# A nanobody interface on an aromatic-ring-hydroxylating dioxygenase β subunit

A tryptophan in a surface loop is the most distinctive residue of this site on the aromatic-ring-hydroxylating dioxygenase β subunit from Alcaligenaceae. The site also takes in a short strand, an arginine-bearing helix and a loop near the C-terminus. All structures and binding effects described here are computed, and only experiments could confirm them.

Target: MKMIAPDAELRTNIEDFLIAEARMLDQRRFEEWASLFTEDGYYWAPSKPEQQDPWNEVSLFFDDREIMENRIARLRHPKIYAQLPASRAVRQISNIKIDDHEEGGLIQAHSTFFMFEHRPTLPHPVERIFAGHVTHCLLRSDGTFKIASKKVLIANCDAVHDPMFVYF

Starting nanobody: QVQLQESGGGLVQPGGSLRLSCAASGSIDSLYQVGWYRQAPGKQREPVAISISRRYRLYAEPVKGRFTISRDNAQNKVYLQMNSLKPEDTAVYYCWLRQADSFDSSWGQGTQVTVSS

Predicted starting complex, target first:
């Protein structure tokens, strides 16, 4: 294991990447967002605060590239929810910490997020607030990064949730 | 709501094999997580094998290497191949589905597996 303290340029580049990712998601550019993942990459949202890996228990999300594509297709054309308006989301990314260990060219970046979701249904809108801790495992690629894995631990992960039509 | 019906249970000798089948009443696509749970007398229902996607499958530690989950989305069926069966595998086995975005679950009625000399 190689120990590397992040320099200011690396930190700035990771911050810019996370901001660009957040903008893609807020703008519903899901296909571009999914392309940020490596071919073997995955998106993981645990269902319990103590869940240690995505393999031994069912999670809120555990999407490889195939599952991401299918979920995104449903978000574009939700035949079951044809009368439901698309969600509008605004999220903030903060508290960025980059681990001083880099293994196999992978960098772990930690952050927190706050996301407001507005679905303008009638007669009353449906609104939700999500907040959580995010870990990105990033691979350097062509002057930027690819996501090898993204872990999103939302604060209320073990609550009963209505259906989710978002990515965090 | 998808309805589930299990089959393939029965009495088998230790070391034997069984294949459980679960028929779903509606289409199951890649956004359905599918699996098998079991419940032995006096115990809580526990996960046995869960197919998250075509790539990712989860197995309870006692069945790793002996049990294999598979699914046939074209025929709306889920299977559990159980090899090298032990008396400890005796239980009612339940088919389970969960839609990944709505989190709604469906359970089968269960099929008895008994491993005994």
């Amino acid at each position: 294991m190689k120990m590397i303290a992040p320099d200011a340029e690396l930190r700035t580049n990771i911050e810019d990447f996370l901001i660009a990712e957040a903008r893609m998601l807020d703008q519903r550019r899901f296909e571009e967002w999914a392309s940020l993942f490596t071919e073997d990459g995955y998106y993981w949202a645990p269902s319990k605060p103590e869940q240690q890996d995505p393999w031994n228990e069912v999670s809120l999300f555990f999407d490889d590239r195939e599952i991401m594509e299918n979920r995104i297709a449903r978000l574009r054309h939700p035949k079951i929810y044809a009368q439901l308006p698309a969600s509008r989301a605004v999220r903030q990314i903060s508290n960025i910490k980059i681990d001083d260990h880099e293994e196999g060219g992978l960098i772990q970046a930690h952050s927190t997020f706050f996301m407001f979701e507005h679905r303008p249904t009638l007669p009353h809108p449906v609104e939700r607030i999500f907040a959580g801790h995010v870990t990105h495992c990033l691979l350097r690629s062509d002057g930027t990064f690819k996501i090898a894995s993204k872990k999103v631990l939302i604060a209320n992960c073990d609550a009963v949730h209505d259906p989710m039509f978002v990515y965090f | 709501q998808v309805q589930l019906q299990e089959s393939g249970g029965g009495l088998v000798q230790p070391g034997g094999s069984l294949r459980l089948s679960c028929a779903a009443s509606g289409s199951i696509d890649s956004l359905y997580q599918v699996g098998w749970y079991r419940q032995a007398p006096g115990k809580q229902r526990e996960p046995v094998a869960i197919s998250i996607s075509r790539r990712y499958r989860l197995y309870a530690e006692p069945v790793k290497g002996r049990f294999t989950i598979s699914r046939d989305n074209a025929q709306n069926k889920v299977y559990l191949q159980m090899n090298s069966l032990k008396p400890e595998d005796t239980a009612v086995y339940y088919c389970w589905l969960r839609q990944a975005d709505s989190f709604d679950s469906s359970w089968g009625q269960g099929t008895q597996v008994t491993v005994s000399s």

Numbering is sequential along each chain, with no antibody scheme applied. Mutated residues belong to the binder, and the residues they contact belong to the target. Each mutant is made from, and compared with, the working design, meaning the best so far.

## CDR1 and the target helix

Leu31→Gln/Arg54→His/Gln99→Ala alters all three CDRs. Leu31 rests against the helix at Asn70, Arg71 and Arg74, Arg54 forms a salt bridge with Glu66, and Gln99 has no steady partner. The mutant's affinity is estimated to be lower than the working design's. It cannot be placed reliably, so lost helix contacts are only a possible cause.

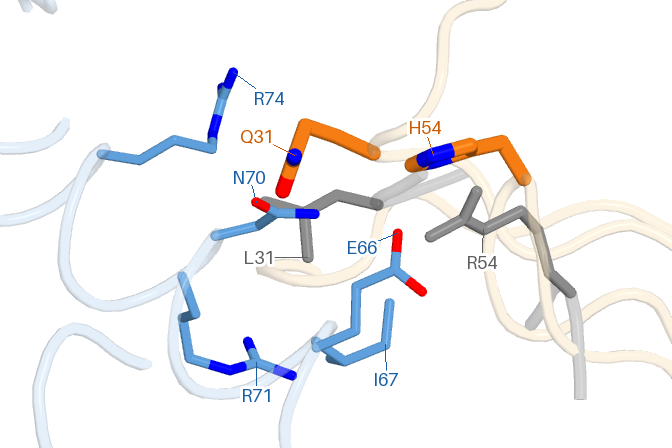
Leu31→Gln/Arg54→His near target Glu66, Asn70 and Arg74, with old side chains gray, new ones orange and target residues blue. These views use one predicted model apiece and draw its polar contacts as dashes; the text follows the consensus of the predictions, so the two can differ.

Leu31→Ser/Arg98→Thr/Asp101→Ile changes the same leucine and two CDR3 residues. Arg98 touches Val58 and hydrogen-bonds to the Ser59 backbone, while Asp101 pairs with Arg74 and bonds backbone to backbone with Met164. The predicted interaction loses much of its strength. No dependable pose emerges, perhaps because several anchors change together.

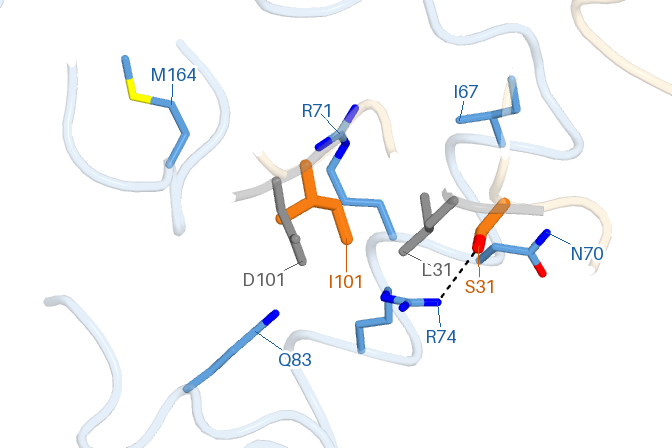
Asp101→Ile/Leu31→Ser near target Arg71, Arg74 and Met164.

Leu31→Trp/Ile52→Trp enlarges the residues lying on the helix and on Phe62. The pair pushes computed binding downward. The pose is uncertain, though two indole rings may simply be too bulky here.

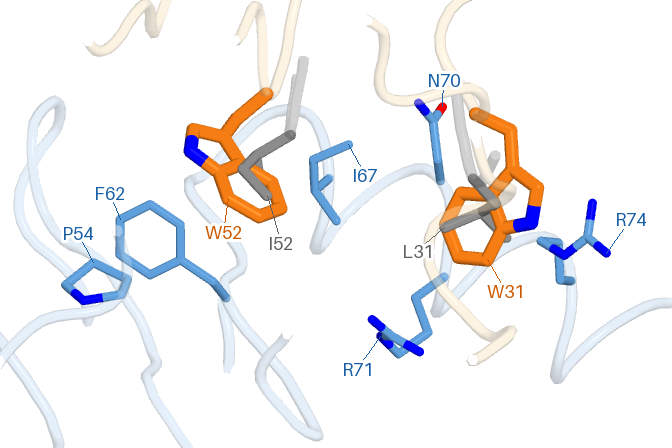
Leu31→Trp/Ile52→Trp near target Phe62, Asn70 and Arg74.

## CDR3 and the helix arginines

Ile50→Met/Ala100→Leu replaces a CDR2 contact with Val58 and a CDR3 alanine that only grazes Leu60 and Arg71. This form is predicted to grip the target more tightly and becomes the working design. Met50 meets Trp55, while Leu100 lies against Arg71 and Arg74 and hydrogen-bonds to Arg71 through its backbone. Arginine's hydrocarbon stem offers a packing surface that leucine plausibly exploits, although either mutation could contribute.

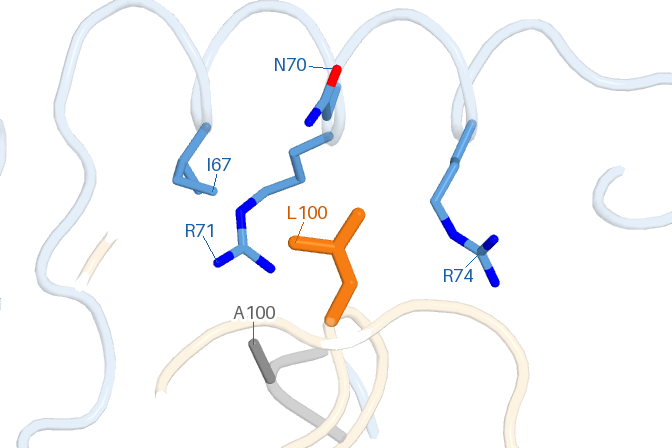
Ala100→Leu near target Arg71 and Arg74.

Arg54→Ser/Asp101→Leu/Ser102→Thr removes the salt bridges to Glu66 and Arg74 and changes a serine that now lacks a steady contact. Its modelled binding is judged better, and all three mutations are kept. Ser54 hydrogen-bonds to Glu66, Thr102 touches Pro163, and Leu101 nestles against Arg71, Arg74 and Phe165 while bonding to the Met164 backbone. CDR1 gains helix contacts, though a few binder contacts with the Trp55 loop and Phe62 vanish. Nonpolar packing seems to outweigh the lost charge pairs.

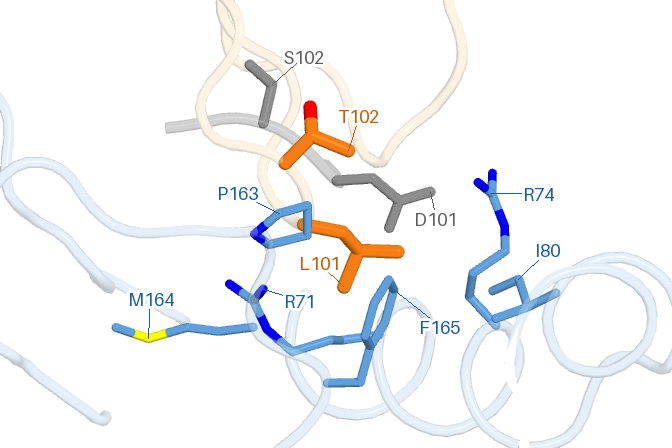
Asp101→Leu/Ser102→Thr near target Arg74, Pro163 and Phe165.

Ser30→Tyr/Arg98→Trp/Leu101→Asp changes a hydrogen-bond partner of Asn70, the arginine on Val58 and Ser59, and the leucine just described. The mutant is expected to bind far worse. Its placement is unreliable, but Asp101 was compatible with a defined pose earlier, which casts suspicion on the new aromatic rings.

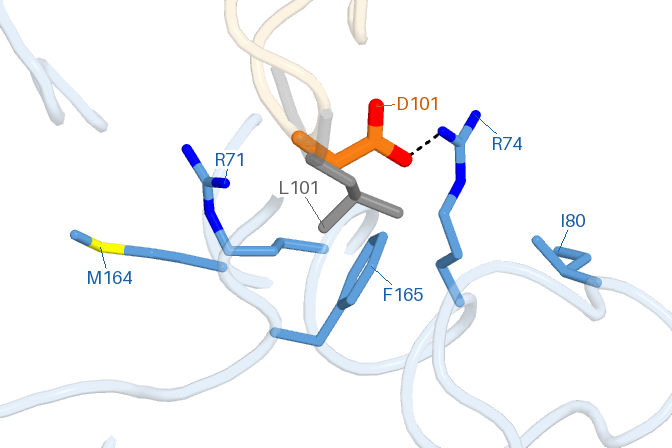
Leu101→Asp near target Arg71, Arg74 and Phe165.

## CDR2, the tryptophan loop and the strand

In Arg55→Tyr/Leu58→Phe/Trp96→Val, the original arginine only brushes Glu39, Asp64 and Glu66, the leucine touches Trp55, and the tryptophan covers Val58. Estimated affinity falls below the working design's. Tyr55 reaches Glu66 and Phe58 spans Trp55 and Asn56, but Val96 makes no steady contact. Uncovering Val58, or removing a positive charge near acidic residues, may cost more than the rings add.

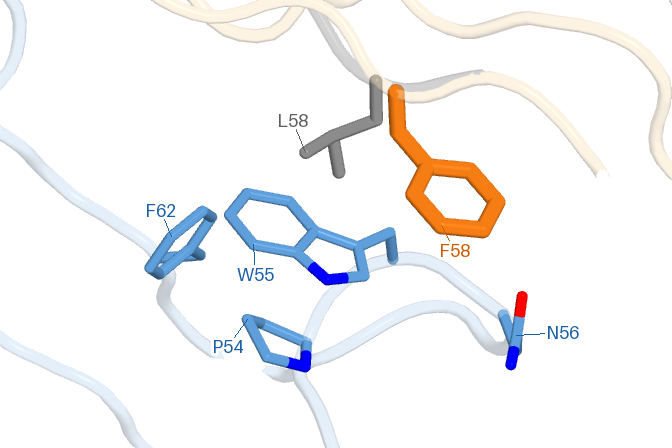
Leu58→Phe near target Trp55 and Asn56.

Ile52→Leu/Ser105→Glu reshapes a contact with Phe62 and charges a CDR3 position that has no steady partner. The predicted interaction gains strength, and the mutant is carried forward. Leu52 touches Trp55, Val58 and Phe62 together, while Glu105 stays unengaged. Nearby, the binder's Ser53 trades Asp64 and Ile67 for Phe62, and its Ser54 shifts hydrogen bonding toward Asp64. Leucine's more distant branch point probably suits this hydrophobic cluster.

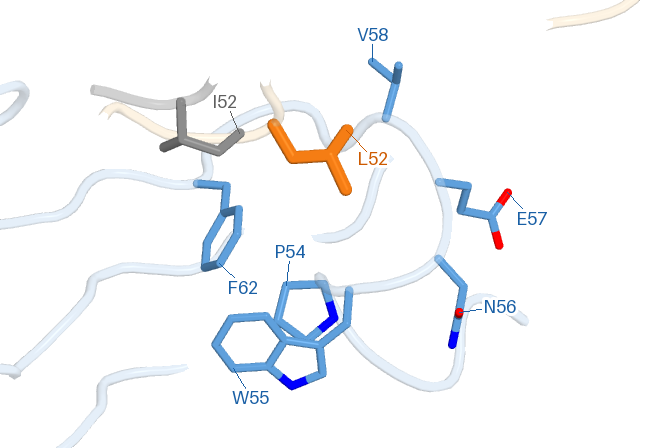
Ile52→Leu near target Trp55, Val58 and Phe62.

Met50→Ile/Ser53→Thr/Asp104→Glu reverts a methionine now resting on Val58, adds a methyl group beside Phe62 and lengthens an unengaged acid. These mutations push computed binding upward and are retained. Ile50 keeps Val58, Thr53 touches both Phe62 and Asp64, and Glu104 finds no steady partner. The binder's Arg98 gains a hydrogen bond to the Leu60 backbone, while contacts elsewhere with Val58 and Ile67 lapse. A closer fit along the strand may explain the gain.

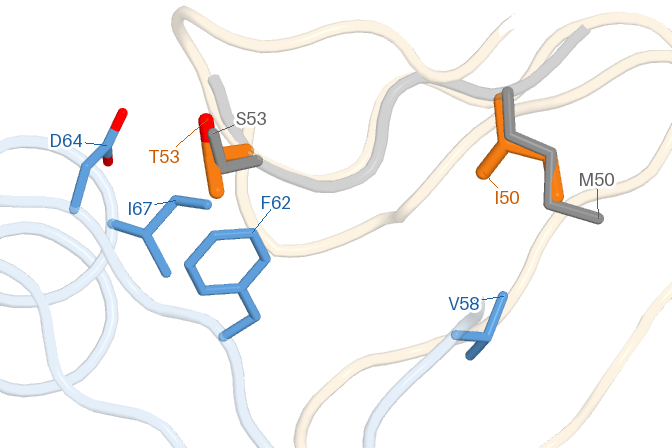
Ser53→Thr/Met50→Ile near target Val58, Phe62 and Asp64.

## Leucines on the helix and the hydrophobic cluster

Leu31→Ile/Leu52→Tyr/Arg98→Leu alters the contacts with the helix, the cluster and the Ser59–Leu60 backbone. This form is predicted to grip far less tightly. No trustworthy pose is found, but a leucine side chain cannot supply Arg98's hydrogen bonds, and tyrosine may crowd the cluster.

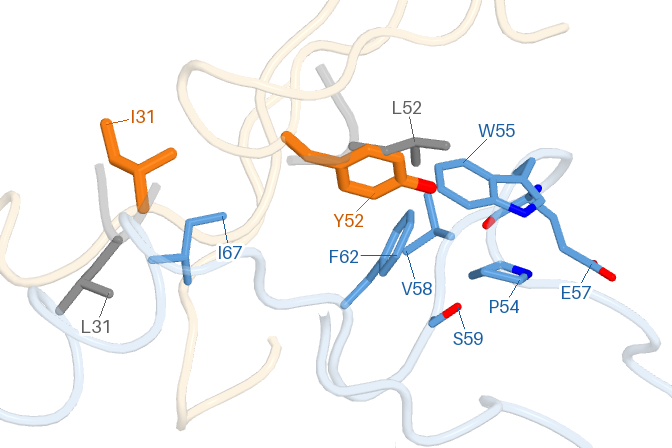
Leu52→Tyr/Leu31→Ile, laid onto the earlier design's pose, near target Trp55, Phe62 and Ile67.

Leu31→Lys/Leu58→Arg/Leu100→Phe replaces leucines that touch the helix, touch Asn56 and bond to Arg71, respectively. Its modelled binding is judged much worse. With the pose unresolved, repulsion between Lys31 and the target's arginines is just one candidate explanation.

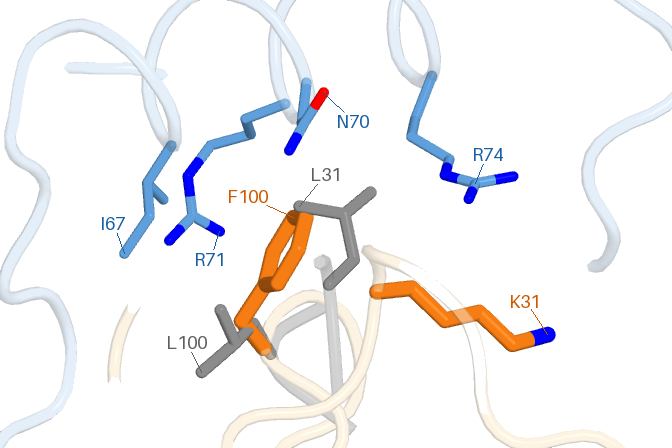
Leu31→Lys/Leu100→Phe near target Arg71 and Arg74.

Leu52→Gln/Leu100→Ile puts an amide where leucine spans the cluster and changes the branching beside Arg71. The mutant is expected to bind much more weakly. Gln52 bonds to the Glu57 backbone and keeps Phe62 but loses Trp55 and Val58. Ile100 retains the Arg71 bond and adds packing, while the binder's Asp29 loses its salt bridge with Arg74. A polar group appears to be a poor substitute for nonpolar coverage of the cluster.

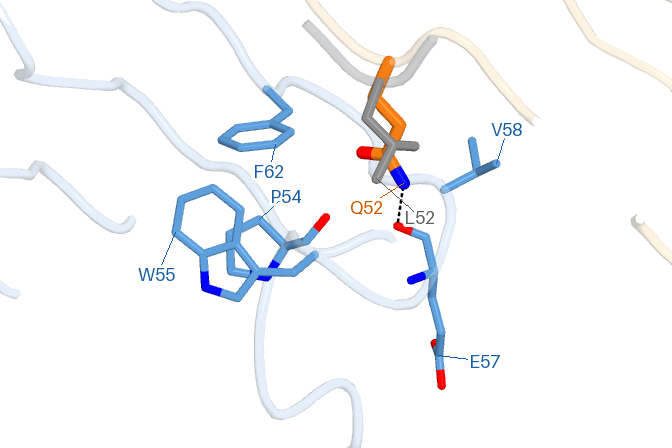
Leu52→Gln near target Trp55, Glu57, Val58 and Phe62.

Ser30→Met/Leu31→Trp/Gln33→Ile changes CDR1's hydrogen bond to Asn70, its helix packing and a glancing contact with Val58. Estimated affinity is far below the working design's. Met30 lies on Ile67 and Asn70 without the bond, Trp31 reaches only Arg74, and Ile33 stays marginal. The salt bridge from the binder's Asp29 is lost too, suggesting that bulkier residues unseat this loop.

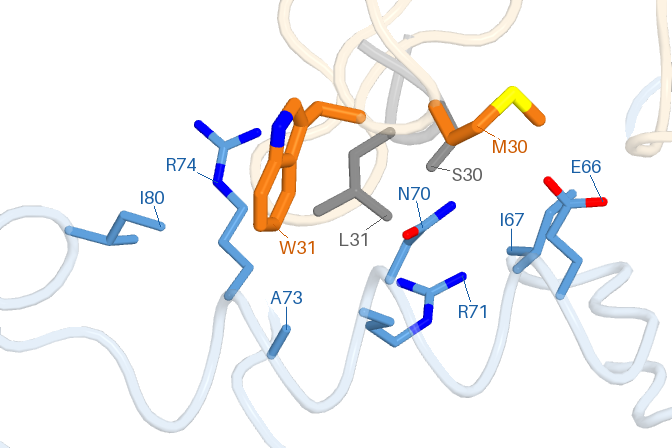
Ser30→Met/Leu31→Trp near target Ile67, Asn70 and Arg74.

Leu31→Gln/Leu100→Asp/Phe103→His puts polar groups in place of both helix-facing leucines and of a ring touching Leu60, His161 and Met164. The predicted interaction weakens sharply. Gln31 bonds to the Asn70 backbone, Asp100 pairs with Arg74, and His103 bonds to the Leu60 backbone. However, position 31 loses Arg71, position 103 loses His161, and the binder's Leu101 leaves Arg74. The new bonds apparently cannot repay the lost packing and the cost of shedding water.

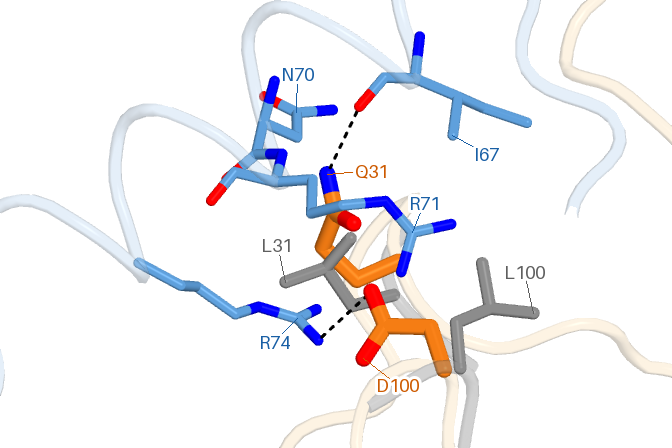
Leu31→Gln/Leu100→Asp near target Asn70, Arg71 and Arg74.

Leu52→Val/Leu100→Gly shrinks the residues on the cluster and beside Arg71. This drives computed binding steeply downward. Val52 reaches only Phe62. Gly100 keeps the backbone bond, but neighbouring Leu101 loses the target's Arg71. Valine is probably too short, and glycine may loosen CDR3.

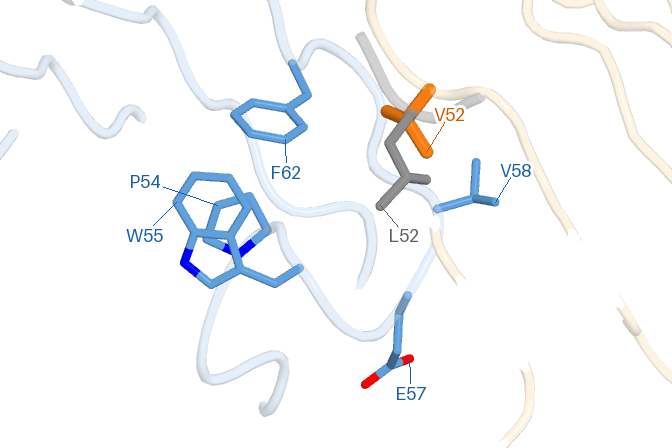
Leu52→Val near target Trp55, Val58 and Phe62.

## CDR2 and the acidic edge

Ser54→Ile/Tyr56→Gly replaces a serine that hydrogen-bonds to Asp64 and touches Glu66, and a tyrosine lying on Trp55. This form is predicted to hold the target far less tightly. Ile54 keeps only the Glu66 contact, and Gly56 scarcely reaches Trp55. The binder's Leu52, Thr53 and Arg98 also lose contacts, so the two residues probably help to seat their neighbours.

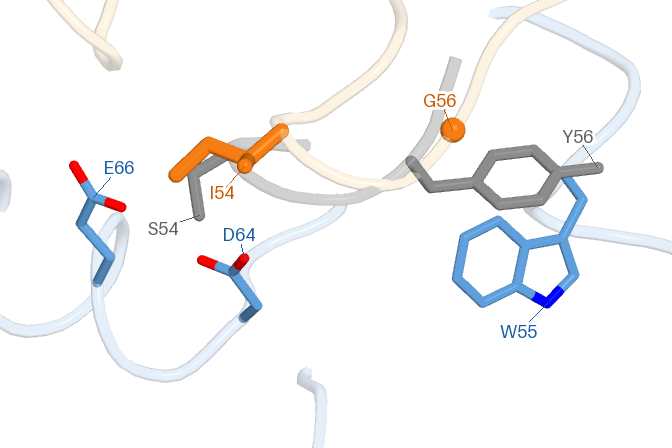
Ser54→Ile/Tyr56→Gly near target Trp55, Asp64 and Glu66.

## What the predictions favor

The best design carries Ile52→Leu/Ser53→Thr/Arg54→Ser/Ala100→Leu/Asp101→Leu/Ser102→Thr/Asp104→Glu/Ser105→Glu. It has a confidently modelled interface and is predicted to bind far better than the starting nanobody.

Final nanobody: QVQLQESGGGLVQPGGSLRLSCAASGSIDSLYQVGWYRQAPGKQREPVAISLTSRYRLYAEPVKGRFTISRDNAQNKVYLQMNSLKPEDTAVYYCWLRQLLTFEESWGQGTQVTVSS

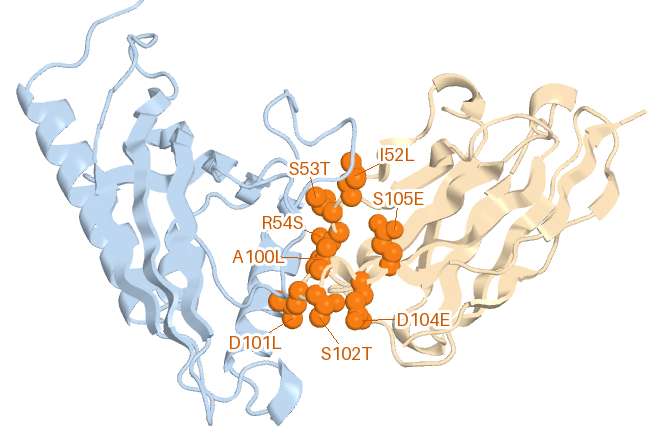
The final complex, with the target pale blue, the binder pale orange and side chains that differ from the start as orange spheres.

No mutation is tested alone, so each preference is an inference. Against the target's Arg71 and Arg74, the predictions favor leucine at binder positions 31, 100 and 101, flanked by a salt bridge from Asp29 and a hydrogen bond from Ser30. The target's Trp55, Val58 and Phe62 suit leucine at binder position 52, supported by Ile50, Thr53 and the rings of Tyr56 and Trp96. The binder's Arg98 supplies hydrogen bonds to the strand backbone, its small, polar Ser54 suits the target's Asp64, and its Thr102 and Phe103 cover the C-terminal loop.

The predictions disfavor replacing the binder's Leu31 or Arg98, enlarging CDR1 residues, placing aromatic, polar or shorter side chains at position 52, and putting glycine at 56 or 100. They also caution against trading nonpolar packing for extra polar bonds, even beside the target's arginines.